# Substitutions in a nanobody directed at a SPOR domain-containing protein

Target, a SPOR domain-containing protein: MLIRSQNKEVLVAFESLPNIEVSGRVISARRDMGWCCLLGEYSTKAKAMKVLDMIQEAYEEYKITCTFLTGFTGHRAIVESNDIQVNGFKELVKSFKKNMVFQMPEDSEVEA

Starting nanobody (VHH), numbered sequentially along the chain: DVQLVESGGGLVQPGGSLRLSCAASESIFFIPRLAWYRQGPGEQRELVAVIGLFGSATYADSVKGRFTISRDNAKNMVYLLMSNLRPEDTAVYYCNRRYFLPWGQGTQVTVSS

Structure prediction before any mutation:
Amino acid sequence: MLIRSQNKEVLVAFESLPNIEVSGRVISARRDMGWCCLLGEYSTKAKAMKVLDMIQEAYEEYKITCTFLTGFTGHRAIVESNDIQVNGFKELVKSFKKNMVFQMPEDSEVEA
Amino acid sequence: DVQLVESGGGLVQPGGSLRLSCAASESIFFIPRLAWYRQGPGEQRELVAVIGLFGSATYADSVKGRFTISRDNAKNMVYLLMSNLRPEDTAVYYCNRRYFLPWGQGTQVTVSS
């Protein structure tokens, strides 16, 4: 799973990080002891903690989705059907691609 | 922006049943988890049920065995089937993505004799 920073300027691979941590109102990705990457800043620590939970939930569903779609025969069923089924497969692929990238939310999108 | 609109609330007697609906303005295939919440008079909003993309569900202890959450990804719908309703289930019910703003207007459920 990839994480895109709040300002959209940074993209990190979740699995390549030793940790993602909340410090005050800030969520950071740490690459080593001397360097971290800002993922997002929120108006309260409570919001930042909720966004950390959002990242965890997104990863859980990402792993489930990977298992469901990568080993399945749904491709054959779609190919054997009419153009509506081909469009349904395109929508499913588009939805799966969105779940591969977690966009750090804006502060205004997070409940207090 | 995905808009979620709640409906199906009403007045029901204790022990009755009611099915709430949540209509999404866009495809819910890209929304991994959807939830129902409720807020009683003078109370804080509480989580009632959560459903994952493939139908895995969790429930608050107060509603386990009485409420069933479901989702129909093809119709962009989320449902809450409420059975054996009690006066303490009286609340405004909301459908949303967890931790996200804004909240919809909700749908009122009133359980009274």
């Amino acid at each position: 799973m990839l994480i895109r920073s709040q300002n959209k300027e940074v993209l990190v691979a979740f699995e390549s990080l030793p940790n993602i941590e909340v410090s005050g109102r800030v969520i950071s990705a740490r690459r080593d002891m001397g360097w971290c990457c800002l993922l997002g800043e929120y108006s309260t620590k409570a919001k930042a903690m909720k966004v950390l939970d959002m990242i965890q939930e997104a990863y859980e569903e990402y792993k489930i989705t990977c298992t469901f779609l990568t080993g399945f025969t749904g491709h054959r069923a779609i190919v054997e059907s009419n153009d509506i089924q081909v469009n349904g497969f395109k929508e499913l692929v588009k939805s799966f691609k969105k779940n591969m990238v977690f966009q750090m939310p804006e502060d205004s999108e997070v409940e207090a | 922006d995905v808009q979620l609109v709640e409906s199906g609330g009403g007045l029901v007697q204790p022990g009755g049943s009611l099915r709430l609906s949540c209509a999404a303005s866009e495809s819910i295939f890209f929304i991994p988890r959807l939830a129902w919440y409720r807020q009683g008079p003078g109370e804080q909003r509480e989580l009632v049920a959560v459903i994952g993309l493939f139908g895995s569900a969790t429930y608050a202890d107060s509603v386990k065995g009485r409420f069933t959450i479901s989702r129909d990804n093809a119709k962009n719908m989320v449902y809450l089937l409420m059975s054996n309703l009690r006066p303490e289930d009286t609340a405004v019910y909301y459908c949303n993505r967890r931790y996200f703003l804004p909240w919809g207007q909700g749908t009122q459920v009133t359980v009274s004799s």

All structures and outcomes here are computational predictions, and none comes from a laboratory measurement.

## Round 1

Substituting F to S at position 30, in CDR1, ranks higher than the starting design, and the variant becomes the parent sequence. F30 lies against target S95 and K98, whereas serine keeps only K98. The backbone hydrogen bond of binder F29 moves from target S95 to N99. Binder P32 and F100 gain target A58 and P105, respectively, while binder F54 loses target I64. A smaller side chain may let the loop settle more favorably.

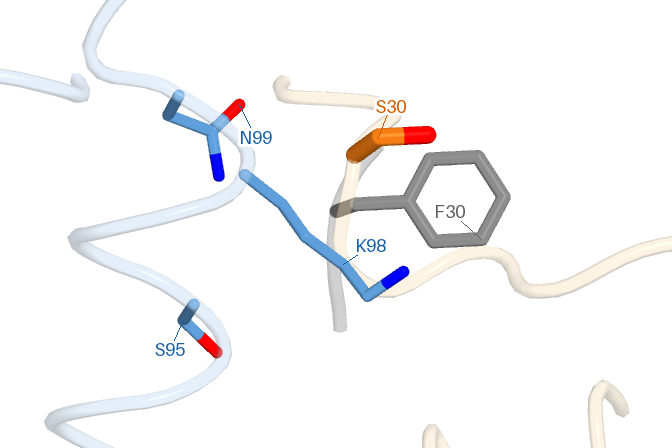
F to S at position 30, with the old side chain gray, the new one orange and target S95, K98 and N99 blue. Only one of the repeated predictions is pictured each time, with dashes for its possible hydrogen bonds; the text goes by what most predictions agree on, which may be fewer bonds.

## Round 2

The substitution L to G at position 53, in CDR2, underperforms in silico and is dropped. The backbone hydrogen bond to target E61 survives, but other binder residues lose contacts with target N99, A58 and E111. Glycine's flexibility may loosen CDR2 and disturb the seating of neighboring loops.

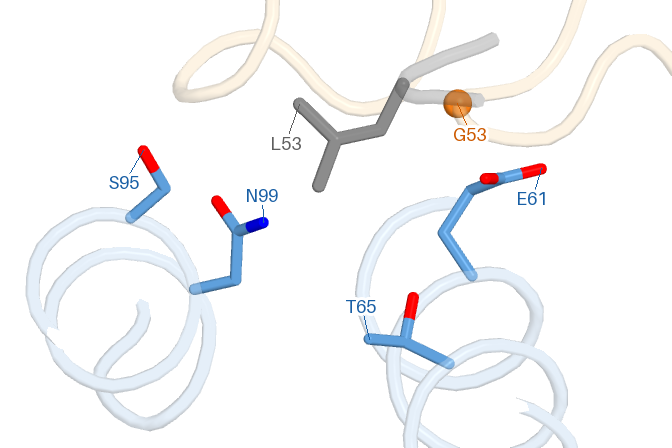
L to G at position 53, with target E61, T65, S95 and N99.

## Round 3

Combining R to K at position 33 (CDR1) with F to G at position 100 (CDR3) ranks far lower, so the parent sequence stands. Binder R33 forms salt bridges with target E60 and E61, and binder F100 rests on target M54 and P105. The variant cannot be placed reliably. Lysine keeps the charge but offers fewer hydrogen bonds, and glycine removes a hydrophobic ring; either could be responsible.

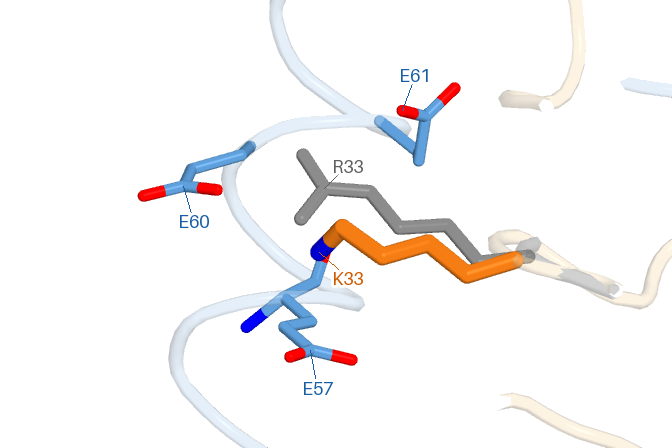
R to K at position 33, overlaid on the parent pose, with target E57, E60 and E61.

## Round 4

With S to R at position 56, in CDR2, the ranking is essentially unchanged, and serine stays. S56 only grazes target E61, and arginine finds no consistent partner. The position seems too peripheral for an added positive charge to exploit the acidic patch.

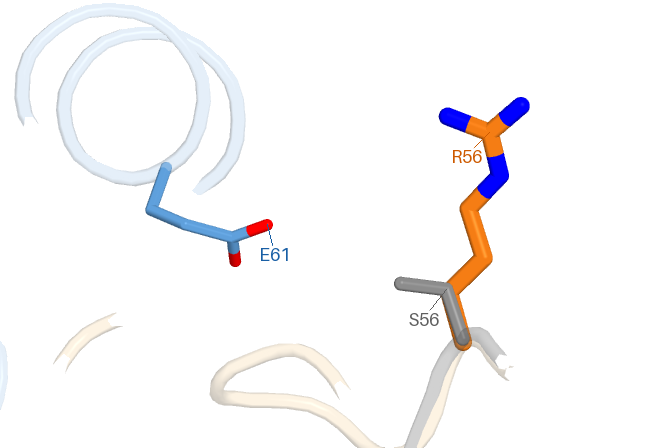
S to R at position 56, with target E61.

## Round 5

A variant carrying S to N at position 56 and Y to A at position 99, in CDR3, is predicted to bind far worse and is discarded. Binder Y99 lies against target K50, D53 and M54 and makes a main-chain hydrogen bond with target E111. No dependable complex emerges for the variant. Since position 56 contributes little contact, losing the ring is the likelier cause, although this pair does not isolate it.

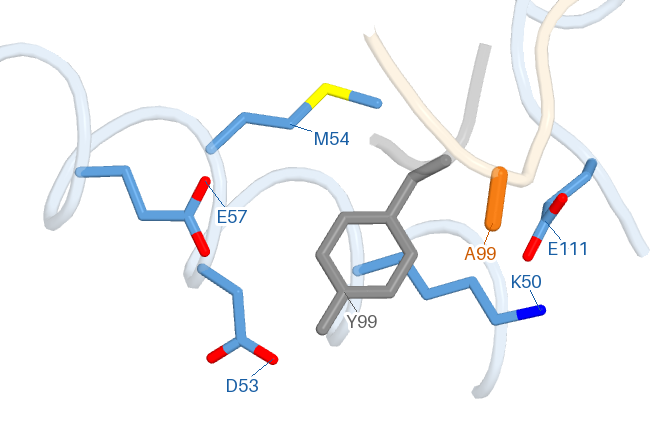
Y to A at position 99, overlaid on the parent pose, with target K50, D53, M54, E57 and E111.

## Round 6

Changing F to Y at position 100 outperforms the parent sequence in silico and is carried forward. Phenylalanine touches target M54 and P105, while tyrosine keeps only M54. Its hydroxyl may suit a partly exposed site, but no new contact explains the gain.

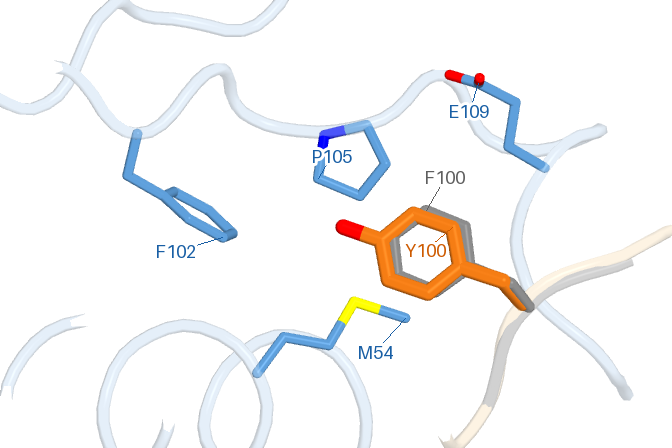
F to Y at position 100, with target M54, F102, P105 and E109.

## Round 7

The substitution Y to D at position 99 ranks far lower, and tyrosine is retained. In the parent sequence, Y99 covers target K50, D53 and M54 and hydrogen-bonds to D53. The variant's placement is uncertain. Aspartate probably cannot replace the ring's broad surface, and it would bring negative charge toward target D53.

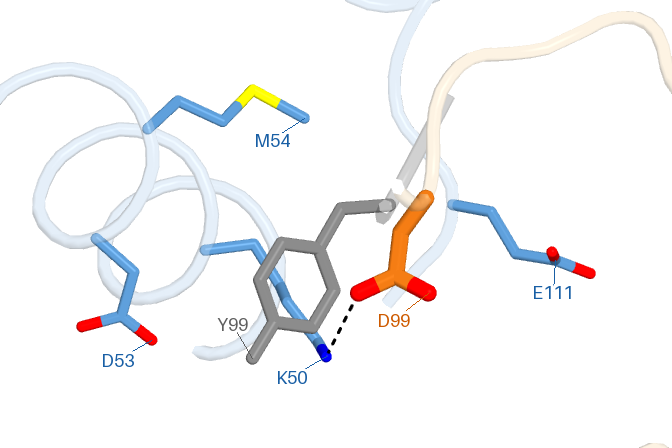
Y to D at position 99, with target K50, D53, M54 and E111.

## Round 8

Together, S to Q at position 30 and R to K at position 98, in CDR3, are predicted to bind worse, and neither is kept. Binder Q30 still touches target K98 and adds a hydrogen bond to it. The binder's new lysine preserves the salt bridge that arginine makes with target E57. These contacts do not explain the decline, which cannot be assigned to either substitution.

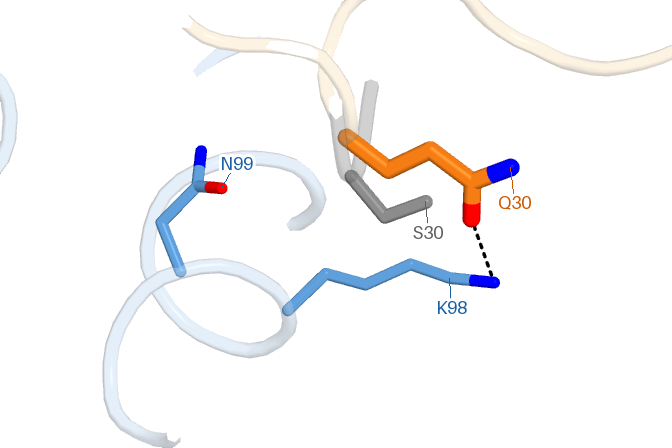
S to Q at position 30, with target K98 and N99.

## Round 9

Pairing F to Q at position 29 (CDR1) with L to Y at position 101 (CDR3) underperforms severely in silico, leaving the parent sequence in place. Binder F29 lies along target E91, K94, S95 and K98. Binder L101 fits against the target loop from E109 to E111, with a main-chain hydrogen bond to E109. The variant has no well-defined binding mode; added polarity at 29 or added bulk at 101 could be the cause.

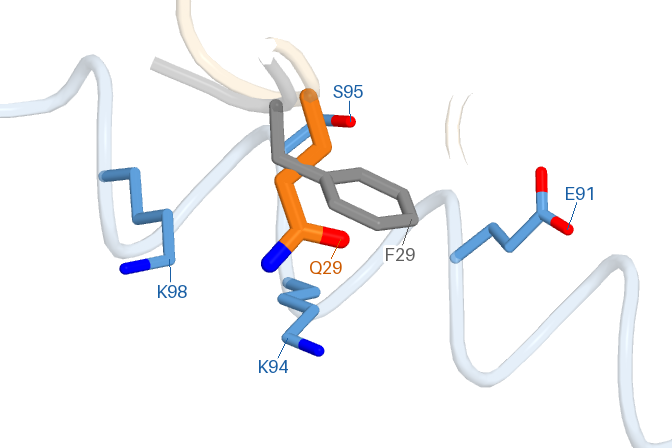
F to Q at position 29, overlaid on the parent pose, with target E91, K94, S95 and K98.

## Round 10

Substituting F to L at position 29 and F to L at position 54, in CDR2, ranks higher, and both enter the parent sequence. Binder L29 keeps the phenylalanine's contacts and adds a backbone hydrogen bond to target S95. Binder L54 retains target I64, F68 and L92 but gives up T65. Elsewhere, binder P32 gains target N99, and binder Y99 loses its hydrogen bond to target D53. Leucine appears sufficient for both helical surfaces, though the separate contributions are unresolved.

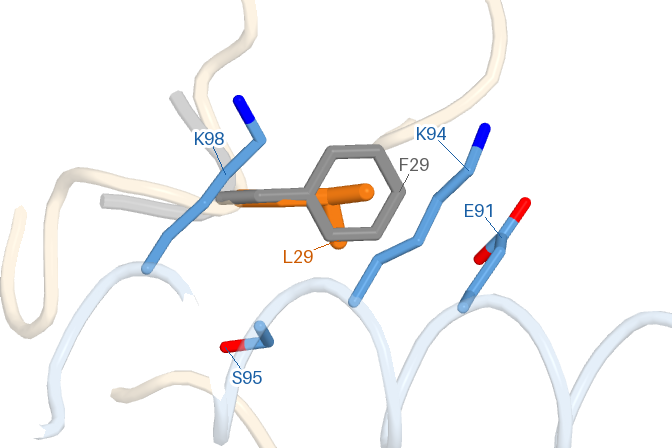
F to L at position 29, with target E91, K94, S95 and K98.

## Round 11

After S to L at position 30, predicted binding is worse, so serine remains. Both residues touch target K98. Binder Y99 regains its hydrogen bond to target D53, but binder L29 loses target K94. As in round 1, the comparison suggests that bulk at position 30 hinders the fit of CDR1.

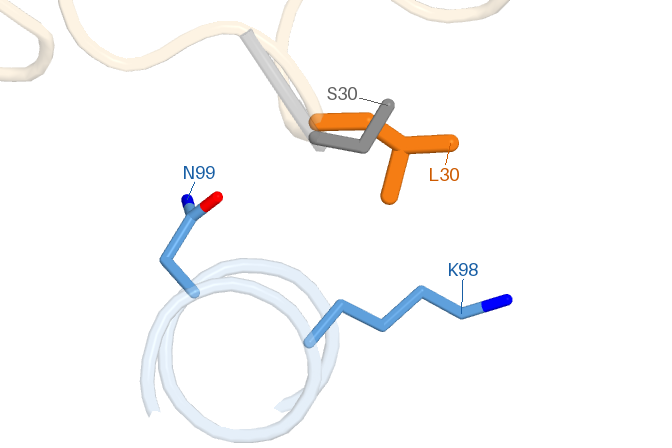
S to L at position 30, with target K98 and N99.

## Round 12

The variant with Y to Q at position 99 ranks far lower and is set aside. Tyrosine spans target K50, D53 and M54, whereas glutamine yields no reliable arrangement of the two proteins. Because glutamine is neutral, charge repulsion is unlikely to be the whole explanation for round 7. The aromatic side chain itself seems to matter.

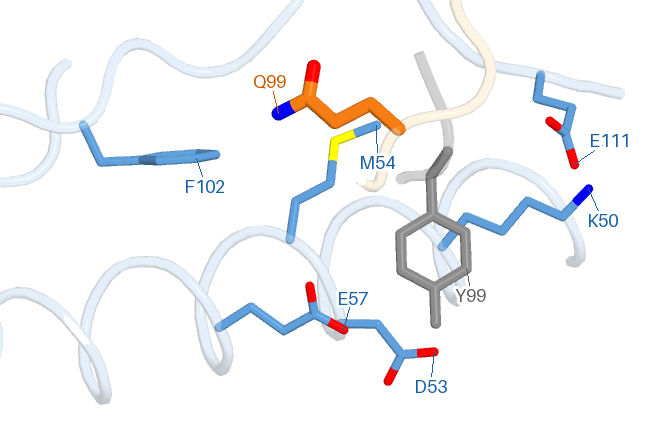
Y to Q at position 99, overlaid on the parent pose, with target K50, D53, M54 and E111.

## Round 13

Changing L to V at position 29 ranks about level with the parent sequence, which keeps leucine. Valine preserves the backbone hydrogen bonds to target S95 and N99 but no longer reaches target E91 or K98. Binder P32 and L54 also lose target N99 and L92, respectively. This tolerance suggests that the backbone matters more here than side-chain reach.

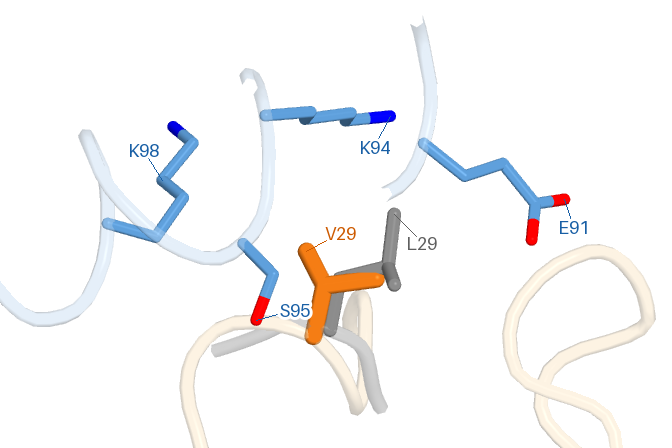
L to V at position 29, with target E91, K94, S95 and K98.

## Round 14

The substitution L to I at position 54 makes little difference to predicted binding and is not adopted. Both isomers contact target I64, F68 and L92, so this hydrophobic patch apparently accepts either branching pattern.

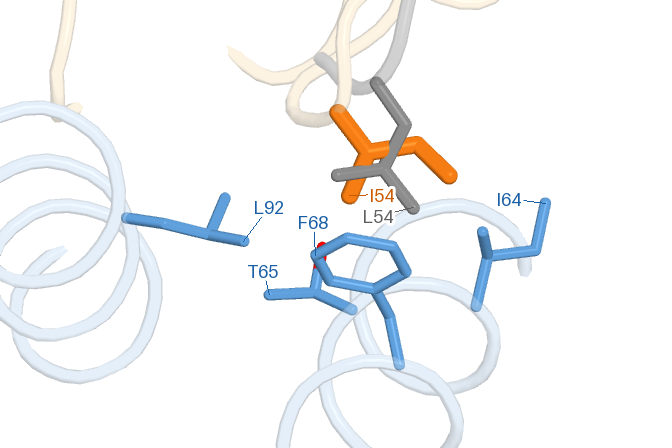
L to I at position 54, with target I64, T65, F68 and L92.

## Round 15

In CDR1, I to V at position 28 plus I to P at position 31 outperforms the parent sequence in silico, and both are kept. Binder I28 has no stable partner, but V28 meets target K94, S95 and K98. Position 31 stays marginal, brushing target N99 and now A58. Binder S30 gains a hydrogen bond to target N99, and binder L53 reaches target L92 and S95. Binder L29 gives up target E91 and K94 and its hydrogen bond to S95. Proline may reshape the loop so that valine faces the helix, but neither substitution is tested alone.

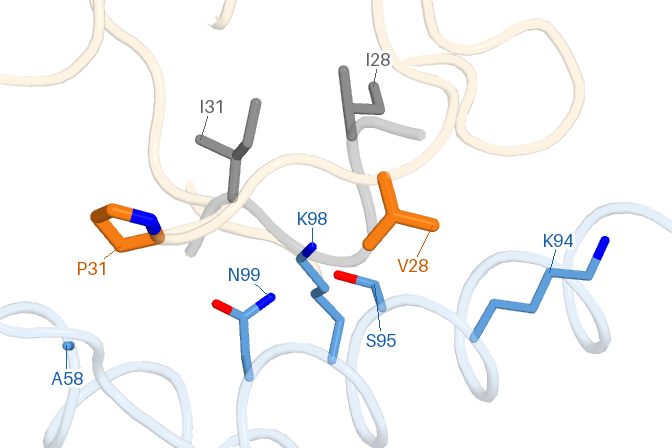
I to V at position 28 and I to P at position 31, with the old binder overlaid on the new pose beside target A58, K94, S95, K98 and N99.

## Round 16

Combining R to S at position 98 with L to Y at position 101 is predicted to bind far worse, and the parent sequence is retained. The variant cannot be positioned with confidence. Serine cannot form binder R98's salt bridge to target E57, and tyrosine may crowd the target loop from E109 to E111, where leucine fits. Round 9 shares this tyrosine, which is suggestive but does not isolate its effect.

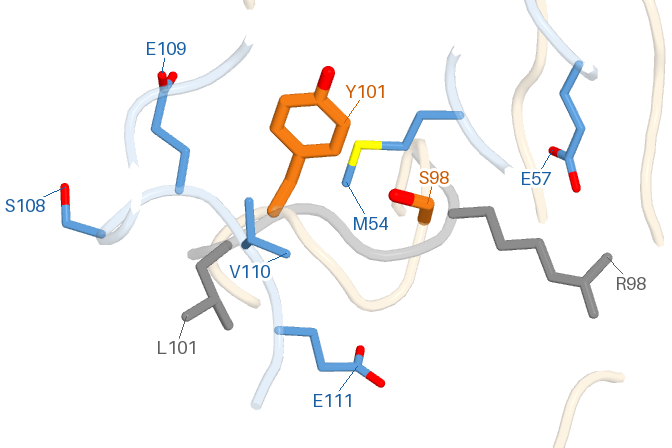
R to S at position 98 and L to Y at position 101, overlaid on the parent pose, with target M54, E57 and S108 to E111.

## Final design and target preferences

The best design comes from round 15 and ranks far higher than the start, with a confidently predicted interface. It carries V28, L29, S30, P31, L54 and Y100.

Final sequence: DVQLVESGGGLVQPGGSLRLSCAASESVLSPPRLAWYRQGPGEQRELVAVIGLLGSATYADSVKGRFTISRDNAKNMVYLLMSNLRPEDTAVYYCNRRYYLPWGQGTQVTVSS

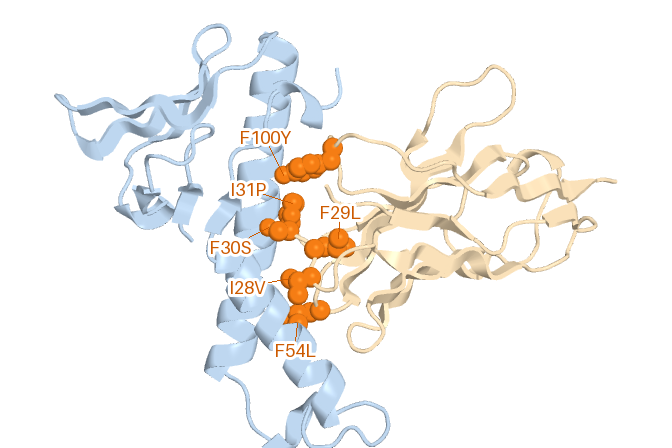
The final complex, with the target pale blue, the binder pale orange and side chains that differ from the start as orange spheres.

The predictions favor positive charge facing target E57, E60 and E61, supplied by binder R33 and R98, although these arginines are only ever replaced alongside another substitution. Around target M54, they favor tyrosines at binder positions 99 and 100. Binder L101 pairs with the target's terminal loop, and leucine or isoleucine at 54 covers target I64, F68 and L92. Against target K94 to N99, the preferred CDR1 has a small serine at 30, leucine or valine at 29, and V28 together with P31.

The predictions disfavor aspartate or glutamine at binder position 99 most clearly, and also glycine at 53 and bulky hydrophobic residues at 30. On the weaker evidence of paired substitutions, they also argue against replacing either arginine, stripping the ring from 100, or placing glutamine at 29 or tyrosine at 101.